Scientist: How does a small helical binder cover exposed leucines, alanines and prolines while accommodating the charged side chains beside them? That is the problem at this site on the flavin prenyltransferase UbiX from Saccharolobus solfataricus.

The target is: MVKEAGTKNRREKTKRIIIGISGASGTIYGIRTVQFLNELGYEIHIIISKSAEKVAQKELGINLINELKKYSSYIYNQSQIEASPSSSSFSITSKGMIIIPCSIKTLAEIANGIGSNLLSRTALNFIRTNKRLVLVIRETPLGAIELENALKLARLGVYIMPASPAFYILPKNIDDMINFIVGKALDLLGIKHDIYKRWKG

The starting 69-residue minibinder is: GMMEIFEELEEMVEKGLEKGQPSPNMEQLLELAAQVVQYMKKNGEIDDEEEMDLYAQIQALQAKVEAAN

Predicted structure:
Amino acid sequence: MVKEAGTKNRREKTKRIIIGISGASGTIYGIRTVQFLNELGYEIHIIISKSAEKVAQKELGINLINELKKYSSYIYNQSQIEASPSSSSFSITSKGMIIIPCSIKTLAEIANGIGSNLLSRTALNFIRTNKRLVLVIRETPLGAIELENALKLARLGVYIMPASPAFYILPKNIDDMINFIVGKALDLLGIKHDIYKRWKG
Amino acid sequence: GMMEIFEELEEMVEKGLEKGQPSPNMEQLLELAAQVVQYMKKNGEIDDEEEMDLYAQIQALQAKVEAAN
């Protein structure tokens, strides 16, 4: 007999998504991901590195935390290693995690099992609990060490997504390119969206 | 070496096709394989003819992945 009646329903947080923003070029991709997920009604938990704050100031002239606060009240610095995303129960009750952009430093930490900060620890929990993890790698070209790290994670089912597409026609403008890359990352998590116009294709 | 990494990525895709696993994971594996080819060419590990052959292998697998969707 399946026992389902009379027990308080433990609700899966299918609307929760973890977004990591690390210190690689392309913080706009992370911001746009958060913006789109907020429009879709997701509960967004955002983990940022100090390097990501510096990159956002340099690339966009903005305070990254102030910008993200427009879309989520759950913003963590990667130094907050005891924050709620660090628990494996958090990954179990979440839909998935995207690190966008993912620096080669963060890639290496995850590939080698180094969970010394909140960002890498949370990512390792998604691997351990067999939940979807997407790493959007902005840096090109990748060297032998990075490719070996990427293969190691791919063997574990982690989705390694290069942000510099080798095989498809680039969009005509920056907004279309951002929407395409962000949209592909959301597709990998199985998230329905219409953040770019889908004309027969 | 990098050639062994390329071959393993191809094998992962081929095994996924045999088990009926659809993209997008297989698509991401092939994009990673293309990065390996770029690395080998840039670092002189393969010549122009080898590069074309490896890209042709990737394209053949991409077609199989698309057909399996």
């Amino acid at each position: 007999m399946v026992k389902e009646a009379g027990t308080k329903n433990r609700r899966e947080k299918t609307k929760r998504i973890i977004i990591g923003i690390s210190g690689a070029s392309g913080t706009i991709y992370g911001i746009r991901t958060v913006q789109f997920l907020n429009e879709l009604g997701y509960e967004i938990h955002i983990i940022i590195s100090k390097s990501a704050e510096k990159v956002a100031q340099k690339e966009l002239g903005i305070n990254l935390i102030n910008e993200l606060k427009k879309y989520s009240s759950y913003i963590y610095n990667q130094s907050q290693i005891e924050a709620s995303p660090s628990s494996s129960s958090f990954s179990i009750t979440s839909k998935g995690m995207i690190i966008i952009p993912c620096s080669i430093k963060t890639l290496a930490e995850i590939a080698n099992g180094i969970g010394s900060n909140l960002l890498s620890r949370t990512a390792l929990n998604f691997i351990r609990t067999n939940k979807r993890l997407v790493l959007v790698i902005r840096e090109t070209p990748l060297g032998a060490i990075e490719l070996e790290n990427a293969l190691k994670l791919a063997r574990l089912g982690v989705y390694i997504m290069p942000a510099s597409p080798a095989f498809y026609i680039l969009p005509k403008n920056i907004d279309d390119m951002i929407n395409f890359i962000v949209g592909k990352a959301l597709d990998l998590l199985g998230i329905k969206h219409d953040i770019y116009k889908r004309w027969k294709g | 070496g990098m050639m062994e990494i390329f071959e393993e990525l191809e094998e992962m895709v081929e095994k996924g096709l045999e088990k009926g696993q659809p993209s997008p994971n297989m698509e991401q594996l092939l994009e990673l394989a293309a990065q390996v080819v770029q690395y080998m060419k840039k670092n002189g590990e393969i010549d122009d003819e080898e590069e074309m052959d490896l890209y042709a292998q990737i394209q053949a697998l991409q077609a199989k992945v698309e057909a399996a969707n």

Colleague: All structures and outcomes here are computed predictions, not measurements. Each design is compared with the template, the best design so far. Residues we mention with numbers above 100 are the target's; the rest are the binder's.

Scientist: What does E31I/A34Y do in helix 2?

Colleague: The predicted effect is probably negative, so the template stays. I31 rests against the target's P162, as glutamate does. Tyrosine loses A34's contact with F167, and the binder's Y55 also leaves that ring. The larger side chain may fit poorly, but neither substitution is tested alone.

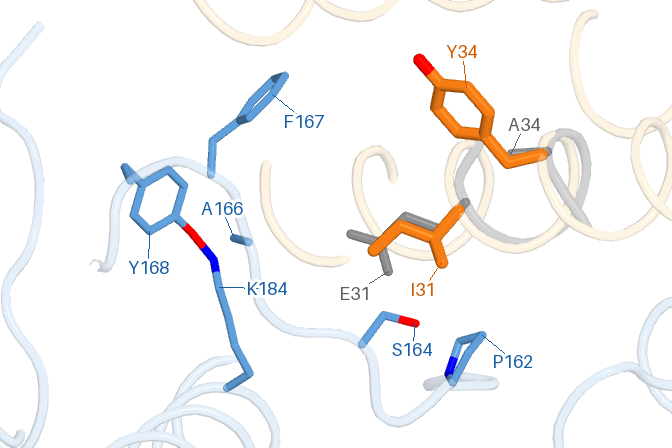
E31I/A34Y is shown near P162, F167 and Y168, with old side chains gray, new ones orange and target residues blue. The close-ups each come from a single predicted structure, whose polar contacts are dashed; some don't hold up in repeat predictions, and the text doesn't count them.

Scientist: And M12L/Q59E, in helices 1 and 3?

Colleague: Its predicted effect is negative, and both are dropped. Leucine preserves methionine's contact with the target's A154, while position 59 has no stable partner either way. F167 trades the binder's A34 and Y55 for E31, but the contacts do not reveal which substitution is responsible.

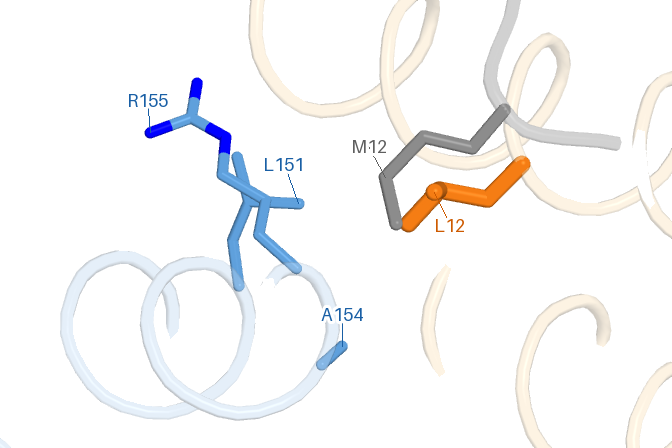
M12L is shown with target residues L151, A154 and R155.

Scientist: What about M2D/L32W, in helices 1 and 2?

Colleague: The predicted effect is strongly negative, and the binder can no longer be placed reliably. In the template, which stays, M2 lies against A144, L147 and E148, and L32 against A150. Aspartate could be repelled by E148, tryptophan could be too bulky, or both.

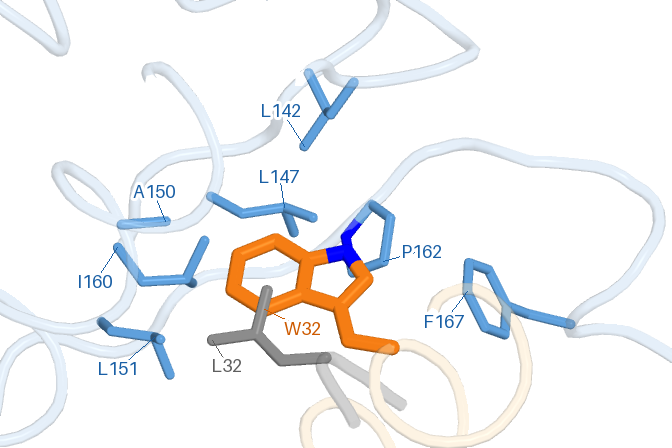
L32W appears among target residues including L142, L147, A150 and I160.

Scientist: How does M2V/A34G fare?

Colleague: It has a slightly positive predicted effect and becomes the template. Valine keeps only A144 of methionine's partners, while the binder's I5 picks up L147. Glycine gives up the F167 contact. Both long reach at position 2 and packing at 34 seem dispensable, though the gain has no clear explanation.

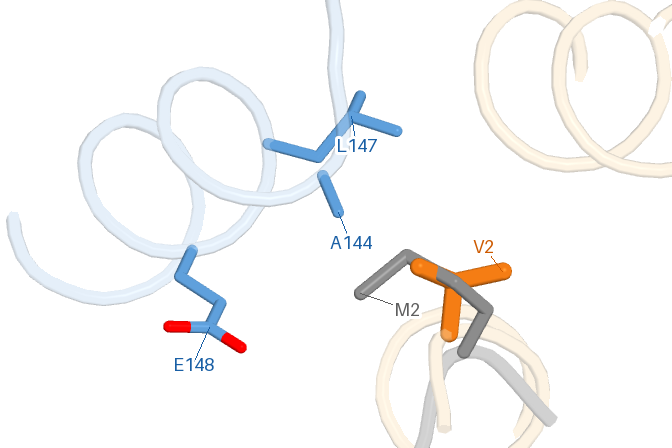
M2V is shown beside the target's A144, L147 and E148.

Scientist: What comes of L9Y/Y39G, in helices 1 and 2?

Colleague: A negative predicted effect, so neither is kept. Y9 still touches L151 and adds hydrogen bonds to the target backbone at L147 and L151. Glycine, however, removes the ring covering G143, A144 and L147, and V2 and I5 lose contacts too. Lost packing may outweigh the new bonds, or Y9 itself may fit awkwardly.

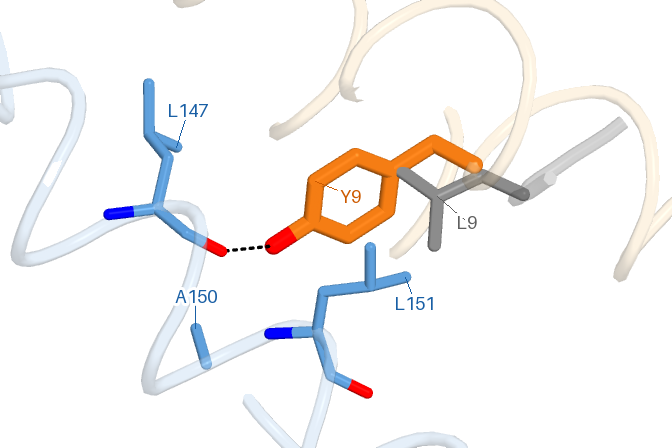
L9Y is drawn with the target's L147, A150 and L151.

Scientist: And E8D, shortening an acid in helix 1?

Colleague: The predicted effect is neutral, and E8 stays. Glutamate touches L151 and forms a salt bridge with R155; aspartate instead makes a backbone hydrogen bond with R155. With nearby packing also rearranging, the salt bridge appears replaceable.

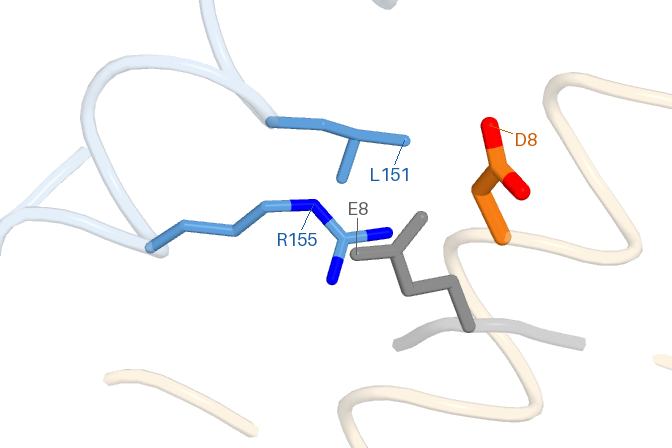
E8D appears beside target residues L151 and R155.

Scientist: What about P24M/E66L, in helices 2 and 3?

Colleague: Essentially no change is predicted, so the template holds. Proline only grazes the target's L188, whereas methionine settles against D187 and L188. Position 66 loses its faint contact with G201. Elsewhere, hydrogen bonds to Y168 and T140 appear while N25 leaves Y159, so gains and losses may cancel.

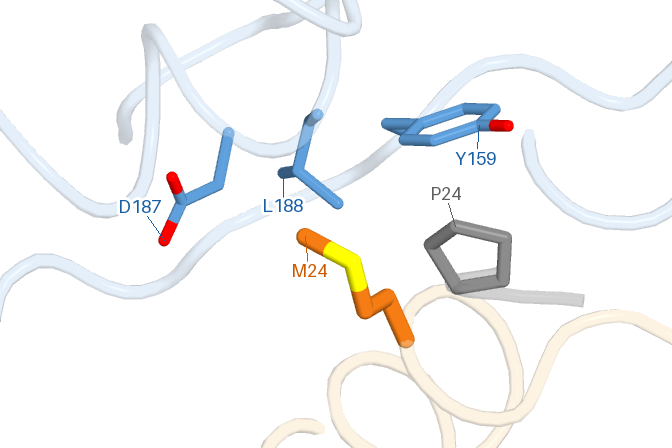
P24M is shown with the target's Y159, D187 and L188.

Scientist: How does Q38W do in helix 2?

Colleague: Its predicted effect is negative, and Q38 remains. Glutamine just brushes the target's P141; tryptophan lies against both P141 and F167, and the binder's Q35 and Y55 gain contacts as well. The added contacts do not explain the decline.

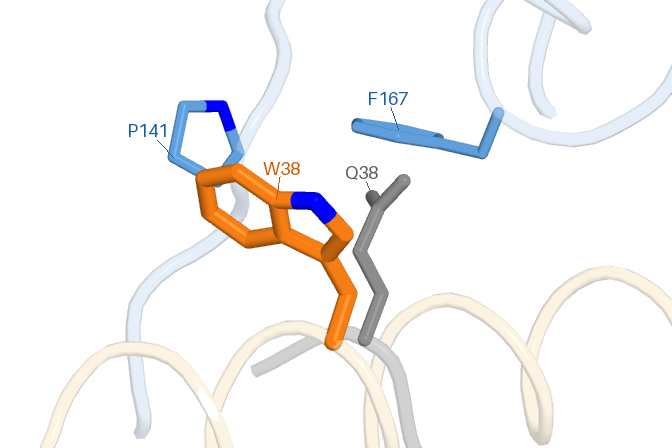
Q38W is drawn beside target residues P141 and F167.

Scientist: And L32M?

Colleague: The prediction is neutral, so leucine stays. Methionine keeps A150 and also reaches L142 and E146, while the binder's I5 and E8 lose L151. A flexible hydrophobic chain of similar size seems acceptable here.

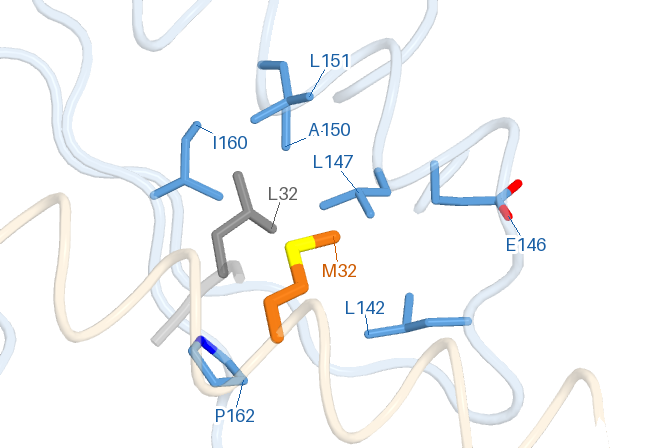
L32M appears with target residues including L142, E146 and A150.

Scientist: What does I5T do in helix 1?

Colleague: It has a negative predicted effect and is set aside. Isoleucine spans L147, E148 and L151 on the target helix, but threonine reaches only L151. The smaller, more polar side chain probably covers those leucines less well, and new hydrogen bonds from helix 2 do not compensate.

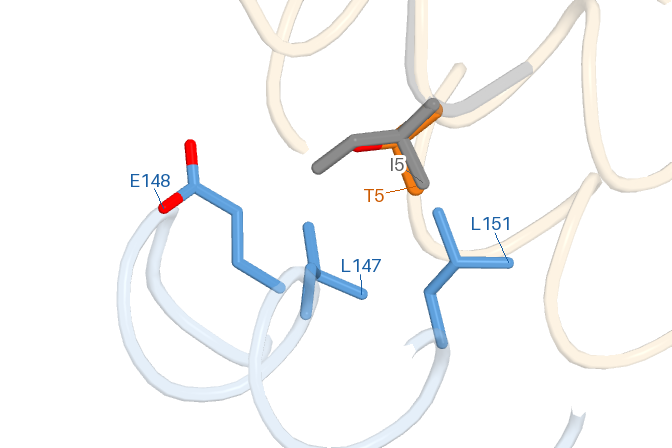
I5T is shown with the target's L147, E148 and L151.

Scientist: What about N25D/Y39I, both in helix 2?

Colleague: A large negative effect is predicted, and the template stands. The binder shifts on the target. N25's packing against Y159 gives way to glancing contacts with Y159, I160 and L188, while I39 meets E139 and L142 instead of G143, A144 and L147. Either the new charge or the loss of the flat ring could drive the shift.

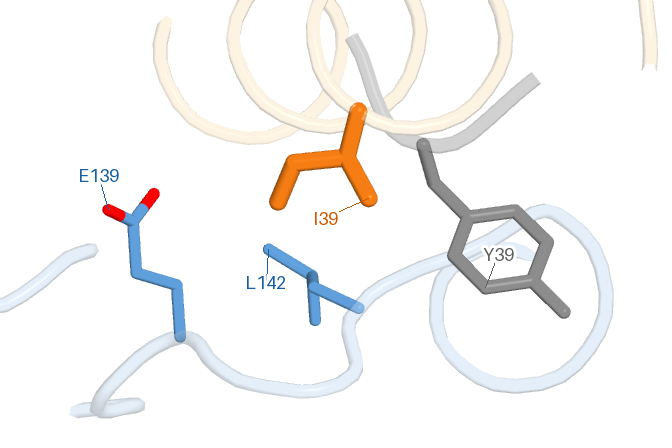
Y39I is shown near the target's E139 and L142, with the old binder laid onto the new pose.

Scientist: And Q28N, in the same helix?

Colleague: The predicted effect is positive, making this the template. Glutamine leans on L188, whereas asparagine sits against I160 and M161 on the target's strand, and the binder's Q35 gains L142. The same amide on a shorter stem apparently fits better beside that strand.

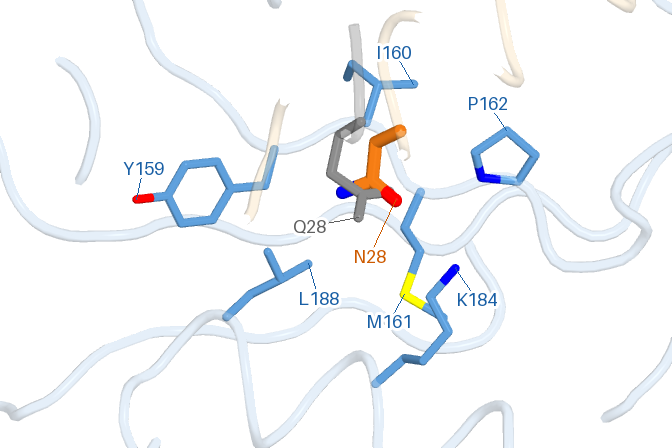
Q28N appears among target residues including I160, M161 and L188.

Scientist: How does M12L/N25H compare?

Colleague: Its predicted effect is negligible, so neither carries forward. Leucine keeps A154 and adds R155, and histidine touches Y159 as asparagine does. Gains elsewhere, including N28 against P162, come with lost contacts at V2, L32 and Y39.

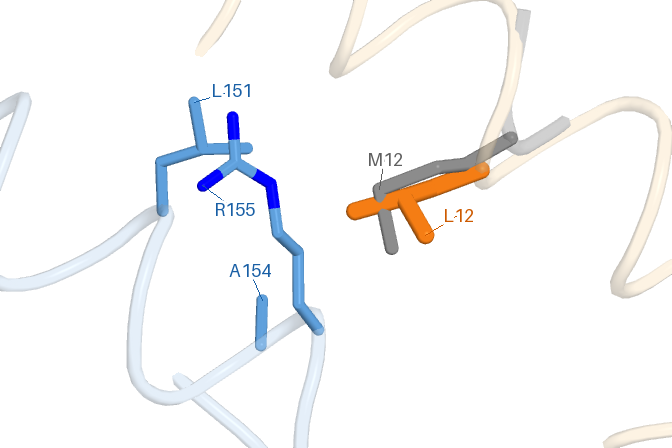
M12L is drawn beside the target's L151, A154 and R155.

Scientist: What about reversing a charge in helix 1 with K15E?

Colleague: That is neutral in the prediction, and K15 stays. Neither side chain has a lasting contact with the target, which may explain the indifference. New hydrogen bonds from N28 and E31 bring no evident benefit.

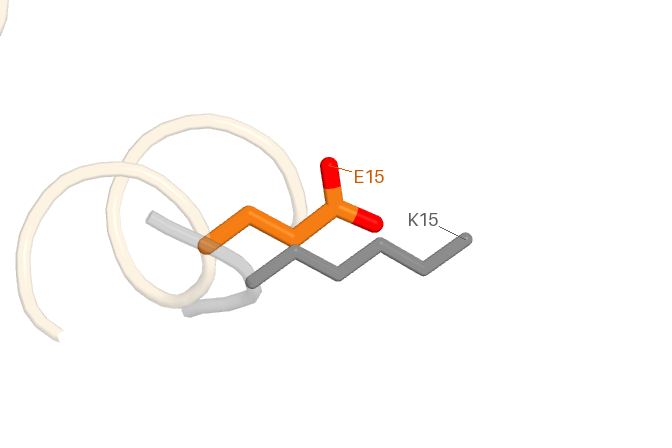
K15E is shown with no target residue close enough to draw.

Scientist: And L9F/M12L?

Colleague: Together they have a positive predicted effect and enter the template. F9 extends leucine's coverage from L151 to A150, while L12 adds R155 to A154. N28 gains P162 and a hydrogen bond to K184, although V2, L32 and Q35 lose some packing. The ring plausibly suits this nonpolar patch, but L9F is never tested alone, so the credit belongs to the pair.

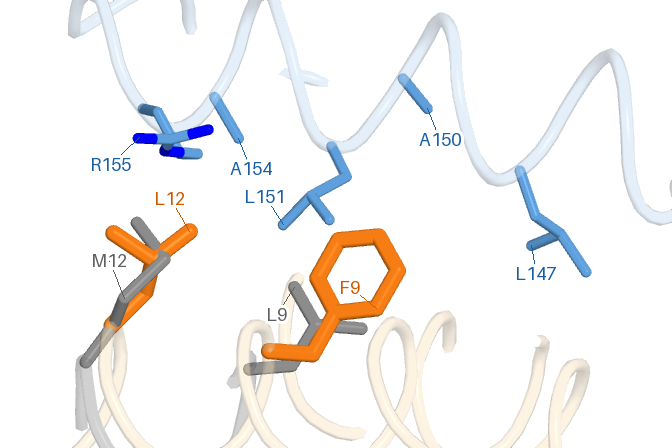
L9F/M12L appears with target residues including A150, L151, A154 and R155.

Scientist: What does P22M/V36T do, in the loop and helix 2?

Colleague: No appreciable effect is predicted, and the template is unchanged. Proline skims Y159, while methionine reaches R132, Y159 and L188. Threonine, shaped like valine, keeps L147, and E31 loses P162. Both substitutions may be harmless, or their effects may offset each other.

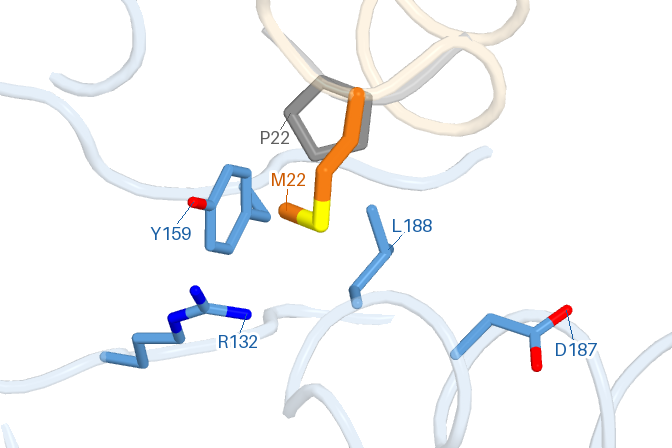
P22M is shown with the target's R132, Y159, D187 and L188.

Scientist: Which design is best overall?

Colleague: The one carrying M2V/L9F/M12L/Q28N/A34G. Relative to the start, the predicted effect is strongly positive, and the interface is modelled with confidence.

Its sequence is: GVMEIFEEFEELVEKGLEKGQPSPNMENLLELAGQVVQYMKKNGEIDDEEEMDLYAQIQALQAKVEAAN

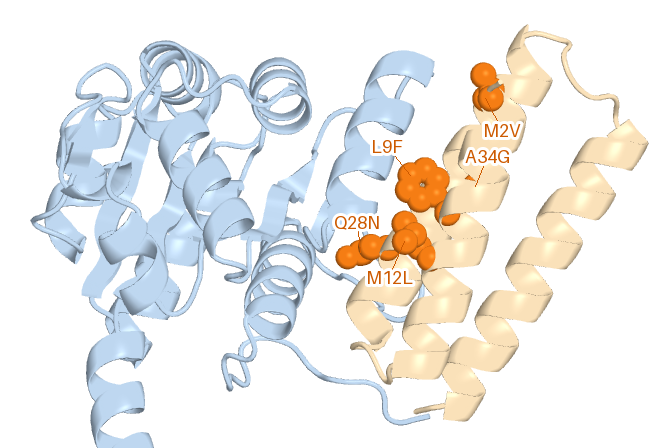
The final complex shows the target in pale blue and the binder in pale orange, with side chains that differ from the start as orange spheres.

Scientist: So what does this target want from a binder?

Colleague: The predictions favor hydrophobic cover along the target helix from L147 to A154: isoleucine at binder position 5, and phenylalanine at 9 paired with leucine at 12. V36 adds to that cover, and Y39 lies over G143 and A144. Both designs replacing Y39 fare worse, though each carries another substitution.

Beside the target's strand, they favor a short amide at 28 and accept leucine or methionine at 32, with N25 resting on Y159. The binder's E8 and E27 pair with R155 and K184, although aspartate serves about as well at 8.

They disfavor threonine at 5, tryptophan at 38, and especially the pairs M2D/L32W and N25D/Y39I. Extra contacts alone often bring no predicted gain, so how a side chain fits seems to matter more than how far it reaches.